# A nanobody at the surface of a carbonic anhydrase

Our target was a carbonic anhydrase from Nitrososphaerota: MPHSNKFCTSVGCMDGRIQLPIIHWLKEKHNVSYVDTITEPGLDKLFANSFKMQEIKSKVSISVNAHGSKLILVSGHHDCAGNPVSEKEHVEHIKNTVKTIESWKLPVKVIGAWVNEDWELEIL

We began with this nanobody: QVQLVESGGALVQPGGSLRLSCAASGFIFSFHGMRWYRQAPGKEREWVAGISAYYSETKYEDSVKGRFTISRDDARNTVYLQMNSLKPEDTAVYYCAKRVLVLRGGEELYWGQGTQVTVSS

The site had a helical side, which included target residues R17, L20, P21, H24, W25, E28 and K29. Beside it lay a largely acidic stretch of strand and loop, from E117 to L124, with E87 and V91 nearby. The nanobody's CDR1 and CDR2 bridged the helical side and the acidic stretch, while CDR3 ran along the target from E120 to L124.

Numbering is sequential along each chain and follows no antibody scheme. Every structure and outcome here came from computation, and none was measured. Each variant was compared with the best design up to that point, which I'll call the template.

## CDR3 between helix and strand

Let's start with V102E in CDR3, which was predicted to be advantageous. The valine had rested against target E122. The glutamate instead lay against target W25 and K29, forming a hydrogen bond with the tryptophan and a salt bridge with the lysine, while its backbone stayed bonded to target I123. It probably profited from finding a positive charge at a mostly acidic site. This variant became the template.

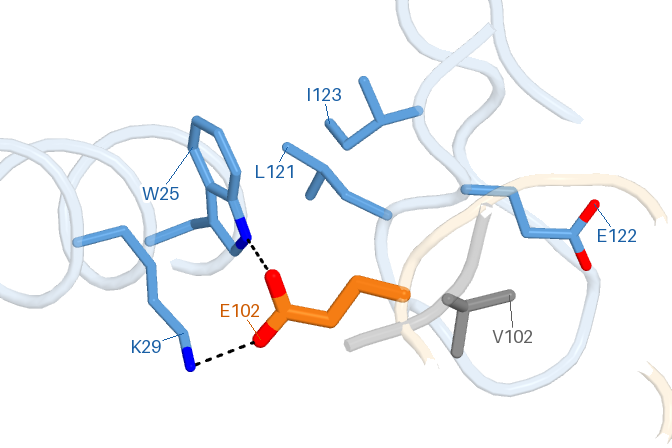
V102E near target W25, K29, E122 and I123, with the old side chain in gray, the new one in orange and target residues in blue. These views use one predicted model apiece and draw its polar contacts as dashes; the text counts only contacts that most of the models share.

## CDR2 at the acidic loop and the helix

In CDR2, S52T and S56N came together, and their predicted effect was negative. The threonine kept the serine's contact with target D118 and also reached W119, while position 56 had no lasting contact either way. Nearby, binder A53 lost its backbone hydrogen bond to target D118, which suggested that the loop sat less well. We kept the template.

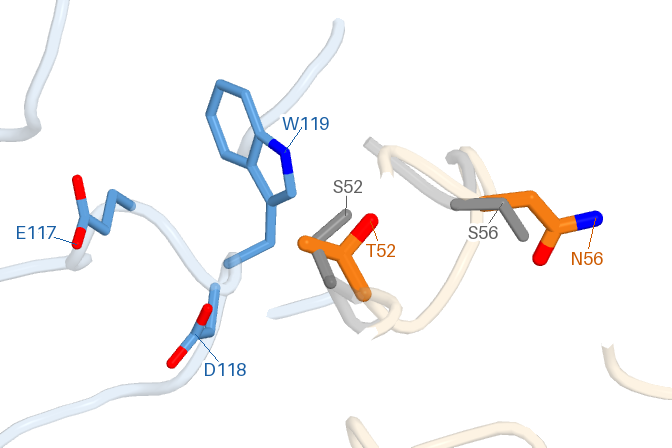
S52T and S56N, shown with target E117, D118 and W119.

With Y54G, predicted binding was much weaker. The tyrosine had covered target L20, P21 and H24 and hydrogen-bonded to the histidine, whereas glycine only grazed L20 and H24. Losing the ring probably left this partly hydrophobic patch exposed, and glycine may also have loosened the loop.

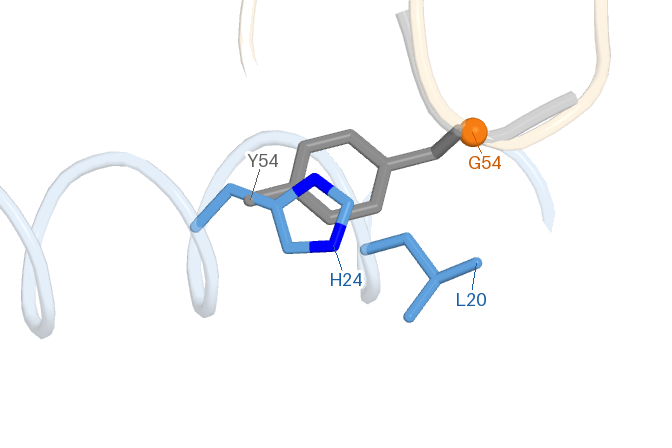
Y54G beside target L20 and H24, with the old binder overlaid on the new pose.

## Position 102 in CDR3

Shortening the acid at position 102, E102D, was computed to be favorable. Here the contacts offered no clear explanation: the glutamate had engaged target W25, K29 and I123, yet the aspartate held no consistent partner. There were gains in CDR1, where binder I28 and F31 settled against the target helix, but binder R104 lost its backbone bond to target I123. D102 was carried forward in the new template.

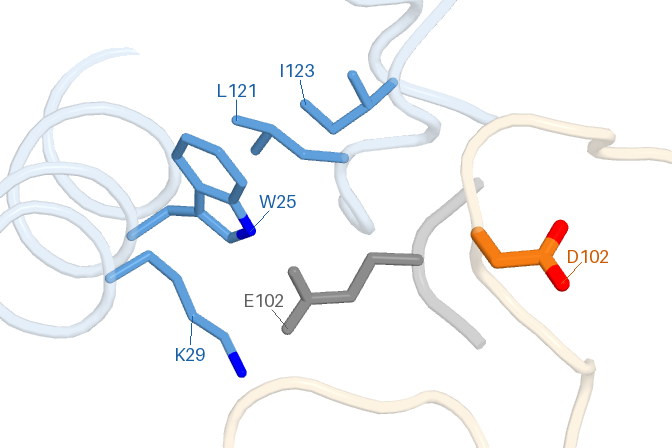
E102D, shown with target W25, K29, L121 and I123.

The change D102I was predicted to be very damaging. Where the aspartate had lacked a stable contact, isoleucine merely brushed target I123, and the contact between binder F31 and target W25 disappeared. Together with the earlier valine, this suggested that the position preferred an acid to a branched hydrophobic side chain, perhaps because target K29 was within reach.

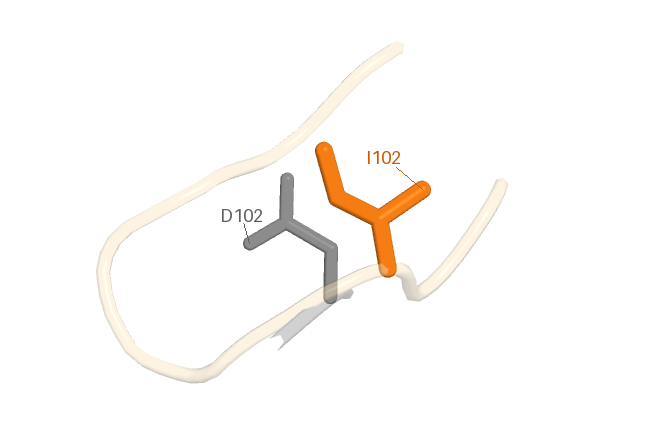
D102I, with no target residue close enough to be drawn.

## The surface around target W119 and E120

Next, S52K was paired with Y54I, and the combination was expected to hurt a great deal. The lysine added a salt bridge to target D118, but binder R35 lost its own bridge to that residue. The isoleucine touched target L20 and P21 but gave up the tyrosine's packing and hydrogen bond with H24. That loss echoed Y54G, although we couldn't divide the blame between the changes.

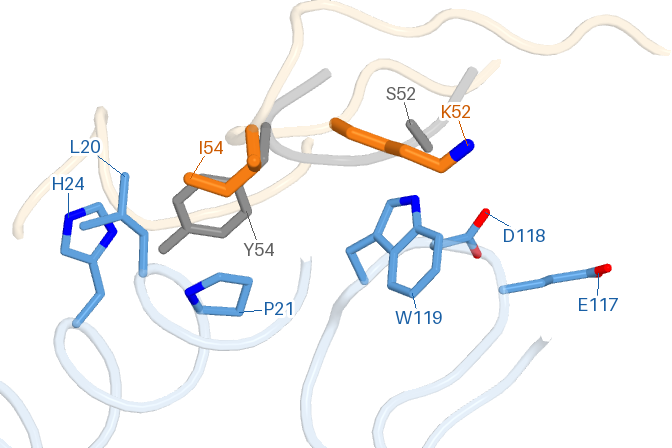
S52K and Y54I among target L20, P21, H24, D118 and W119.

For Y55Q, the predicted effect was strongly negative. The tyrosine had lain against target R17 and W119 and hydrogen-bonded to the R17 backbone. Glutamine made only glancing contact with R17. An amide can form hydrogen bonds, but it presumably could not replace a broad aromatic face against arginine and tryptophan.

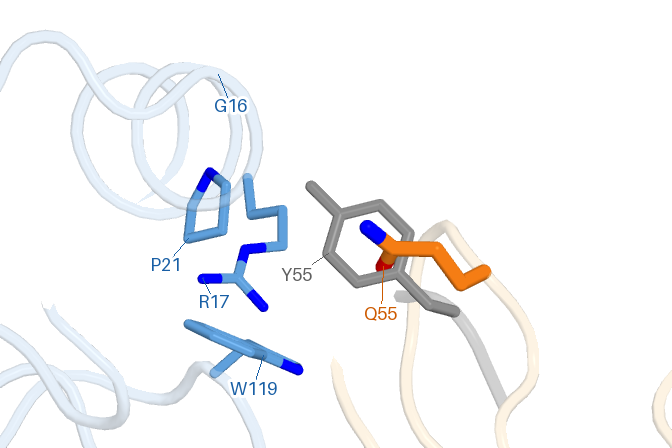
Y55Q beside target G16, R17, P21 and W119.

Over in CDR3, R99N with L101F was computed to be unfavorable. In the template, the arginine formed salt bridges with target E117, D118, E120 and E122, while the shorter, neutral asparagine scarcely reached E120. The phenylalanine kept the leucine's contacts with target E120 and E122 and added D118. Removing a positive charge from among these acids was the likelier cost, though neither change was tried alone.

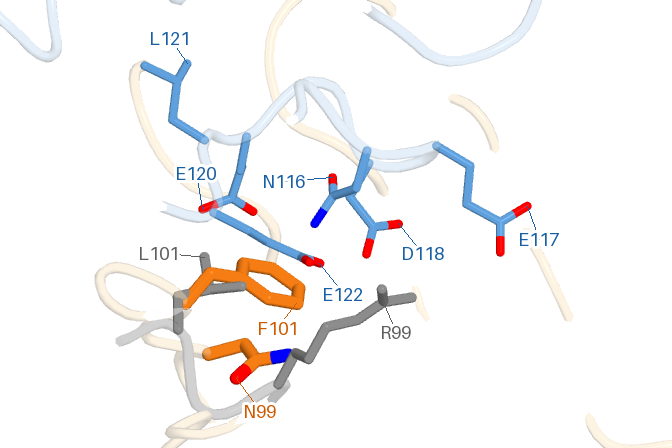
R99N and L101F, shown with target E117, D118, E120 and E122.

Back at position 55, Y55S made predicted binding far weaker. Serine retained a hydroxyl, but on a much shorter side chain. It lost the tyrosine's hold on target R17 and only skimmed W119, and the nanobody shifted its pose. Both replacements at this position thus pointed to a need for the size and reach of the ring.

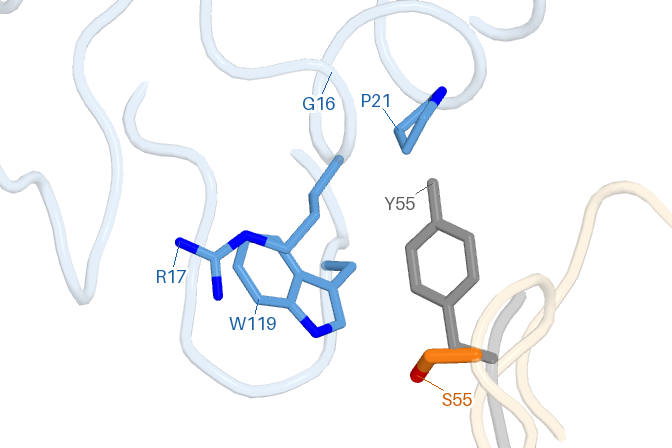
Y55S beside target G16, R17, P21 and W119.

## CDR1 opposite target D118

The variant combining R35N and Y54L was predicted to be severely damaging. In the template, the arginine had formed a salt bridge with target D118, and the tyrosine had engaged target P21 and H24. The variant could not be placed reliably on the target, so we had no new contacts to read. Giving up both a charge pair and an aromatic contact may have been too much.

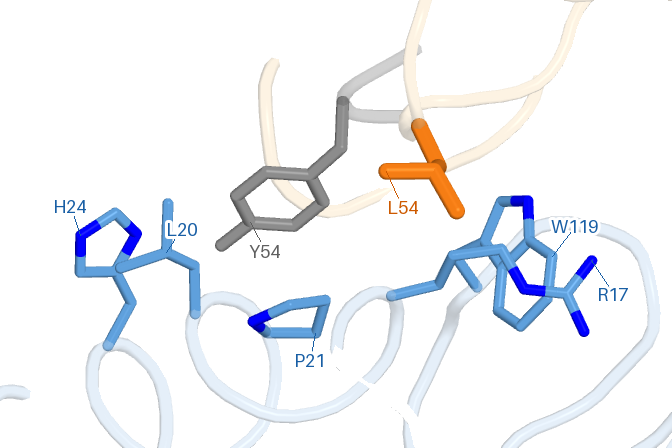
Y54L near target L20, P21 and H24, with the variant overlaid on the earlier design's pose.

What about R35Y on its own? It was expected to hurt. The tyrosine still met target D118 and hydrogen-bonded to it, but the salt bridge was gone, and binder R99 also lost its bridges to target E117 and E122. A neutral hydrogen bond seemed a poor substitute for a positive charge on this surface.

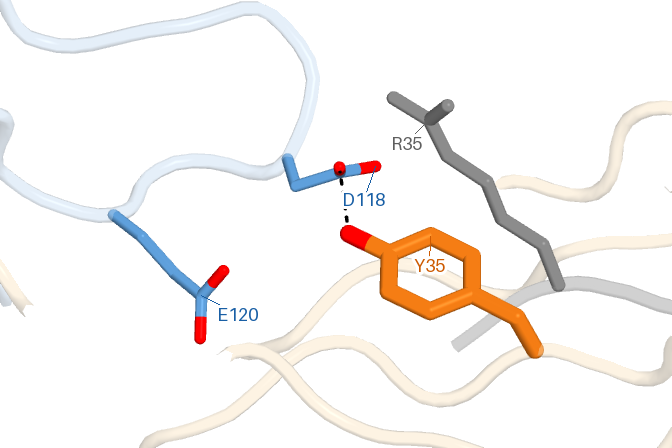
R35Y opposite target D118 and E120.

When R35W came with L101E, the predicted effect was negative. The tryptophan hardly reached target D118, the arginine's former partner. The glutamate lost the leucine's contacts with target E120 and E122, plausibly through repulsion between acids. Both changes made the binder less positive where it faced negative charge, so either could have contributed.

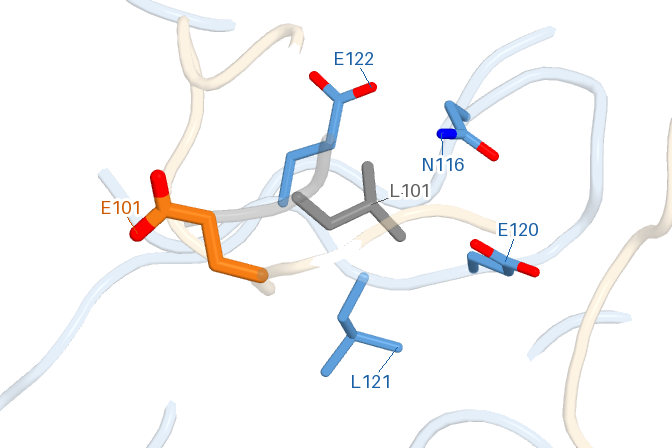
L101E, shown with target N116, E120, L121 and E122.

## The outer part of CDR3

Farther along CDR3, L103N with G106E was computed to be highly unfavorable. Neither position had a persistent target contact before or after, so direct contacts didn't explain it. The pose moved, however, and binder I28 and F31 lost contacts with the target helix. Replacing a flexible glycine or adding an acid might have altered how the loop sat.

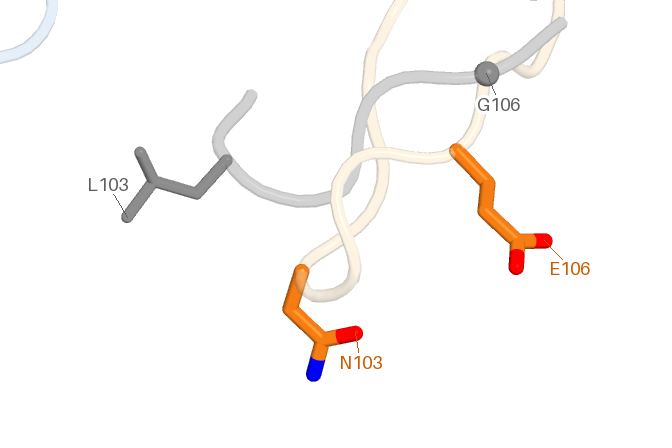
L103N and G106E, with the old binder overlaid on the new pose and no target residue near enough to be drawn.

The single change L103F was predicted to be tolerated, leaving things about level. Like the leucine, the phenylalanine found no regular partner on the target, so its larger ring apparently had little to add. The template kept L103.

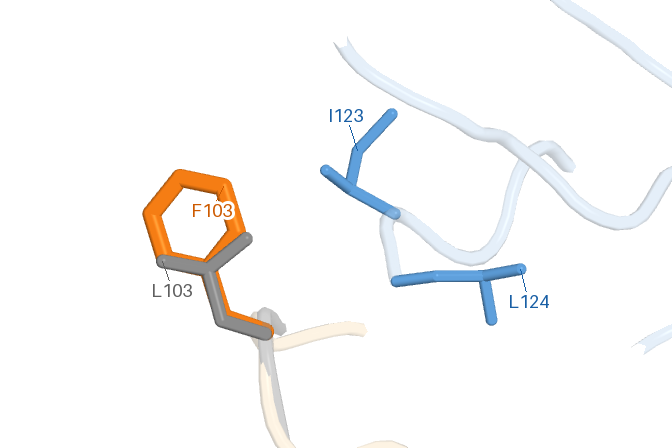
L103F, shown with target I123 and L124.

## CDR1 and CDR2 along target E117 to E120

With G33L and D102G together, predicted binding was much weaker. The leucine pressed against target D118 and E120, but the backbone hydrogen bond from position 33 to E120 was lost, possibly through crowding. The new glycine at 102 gained a backbone bond to target I123 while giving up the acidic side chain. Either the added bulk or the missing acid could have been responsible.

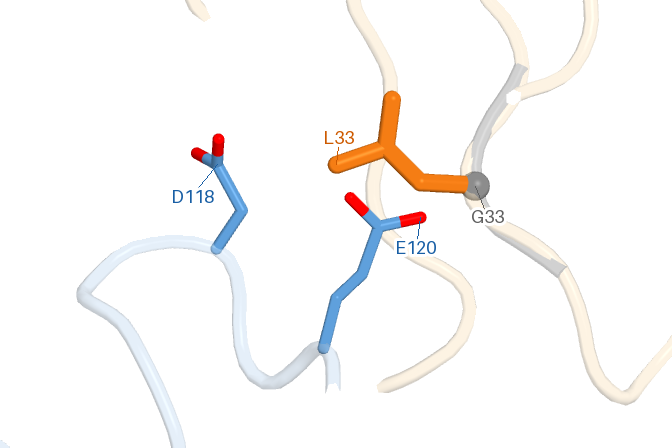
G33L beside target D118 and E120, with the old binder overlaid on the new pose.

Then S52T returned alone, and its predicted effect was essentially neutral. The threonine again added target W119 to the existing D118 contact, while binder E57 lost its packing against W119, perhaps an even trade. This cast suspicion on S56N in the earlier pair, although that pair had been made on a different template. We kept S52.

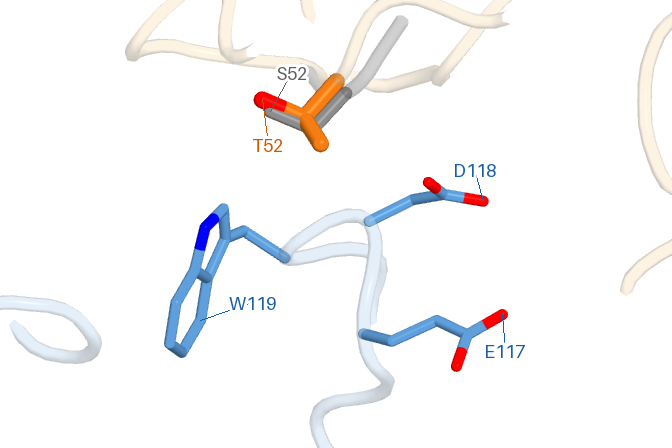
S52T near target E117, D118 and W119.

The pairing of G33A with K59Y was predicted to be advantageous. Alanine added contact with target D118 and, unlike leucine, preserved the backbone bond to E120. At position 59, the lysine's salt bridge with target E117 gave way to a tyrosine that lay against E117 and hydrogen-bonded to its backbone. Elsewhere, binder D102 engaged target W25, while I28 and F31 lost some helix contacts. A closer fit along the acidic loop was a plausible reason, but neither change could take the credit alone. Both were kept.

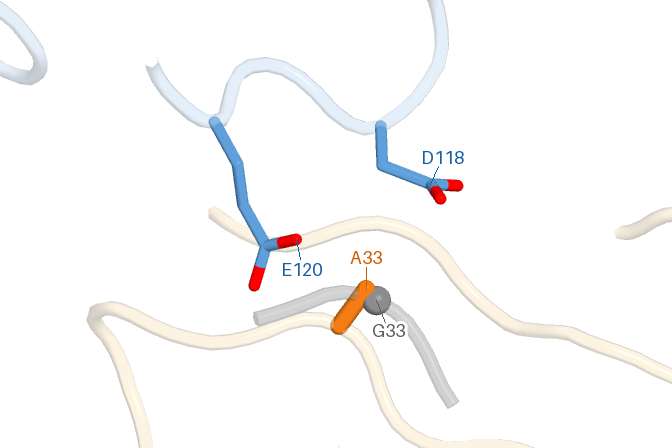
G33A beside target D118 and E120.

## The interface as a whole

That variant was the best overall. It carried G33A, K59Y and V102D, its predicted binding was far stronger than that of the starting nanobody, and its interface was modelled with confidence.

Here is its sequence: QVQLVESGGALVQPGGSLRLSCAASGFIFSFHAMRWYRQAPGKEREWVAGISAYYSETYYEDSVKGRFTISRDDARNTVYLQMNSLKPEDTAVYYCAKRVLDLRGGEELYWGQGTQVTVSS

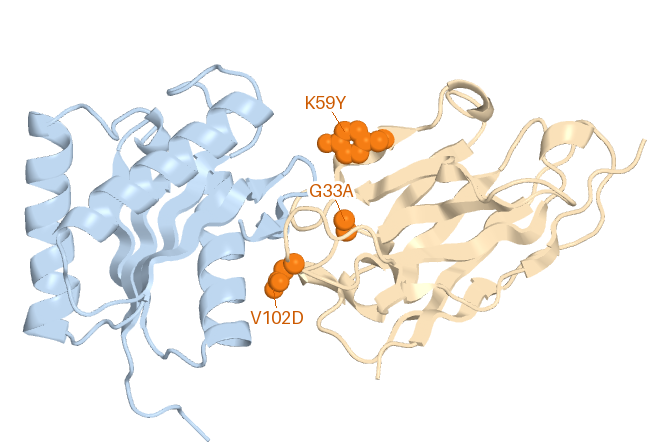
The whole final complex, with the target in pale blue, the binder in pale orange and side chains that differ from the start as orange spheres.

So what did this target want from a binder? The predictions favored tyrosines at binder positions 54 and 55, the first covering target L20, P21 and H24, the second lying against R17 and W119. They favored positive charge opposite the acidic stretch, supplied by binder R35 and R99 around target D118 and E120. At binder position 102 they favored an acid, with aspartate the best of those tried. In the final model it met target W25 and K29, and its backbone bonded to I123. Binder R104 also bonded to that backbone and formed salt bridges with target E87 and E122, though it was never varied.

Around that core, the predictions favored a small alanine at binder position 33 together with tyrosine at 59, and they accepted threonine at 52 or phenylalanine at 103. They argued against removing the rings at 54 and 55, neutralizing R35, or placing a branched hydrophobic residue at 102. Less firmly, because those changes came in pairs, they also argued against neutralizing R99, adding bulk at 33, or introducing acids at 101 or 106.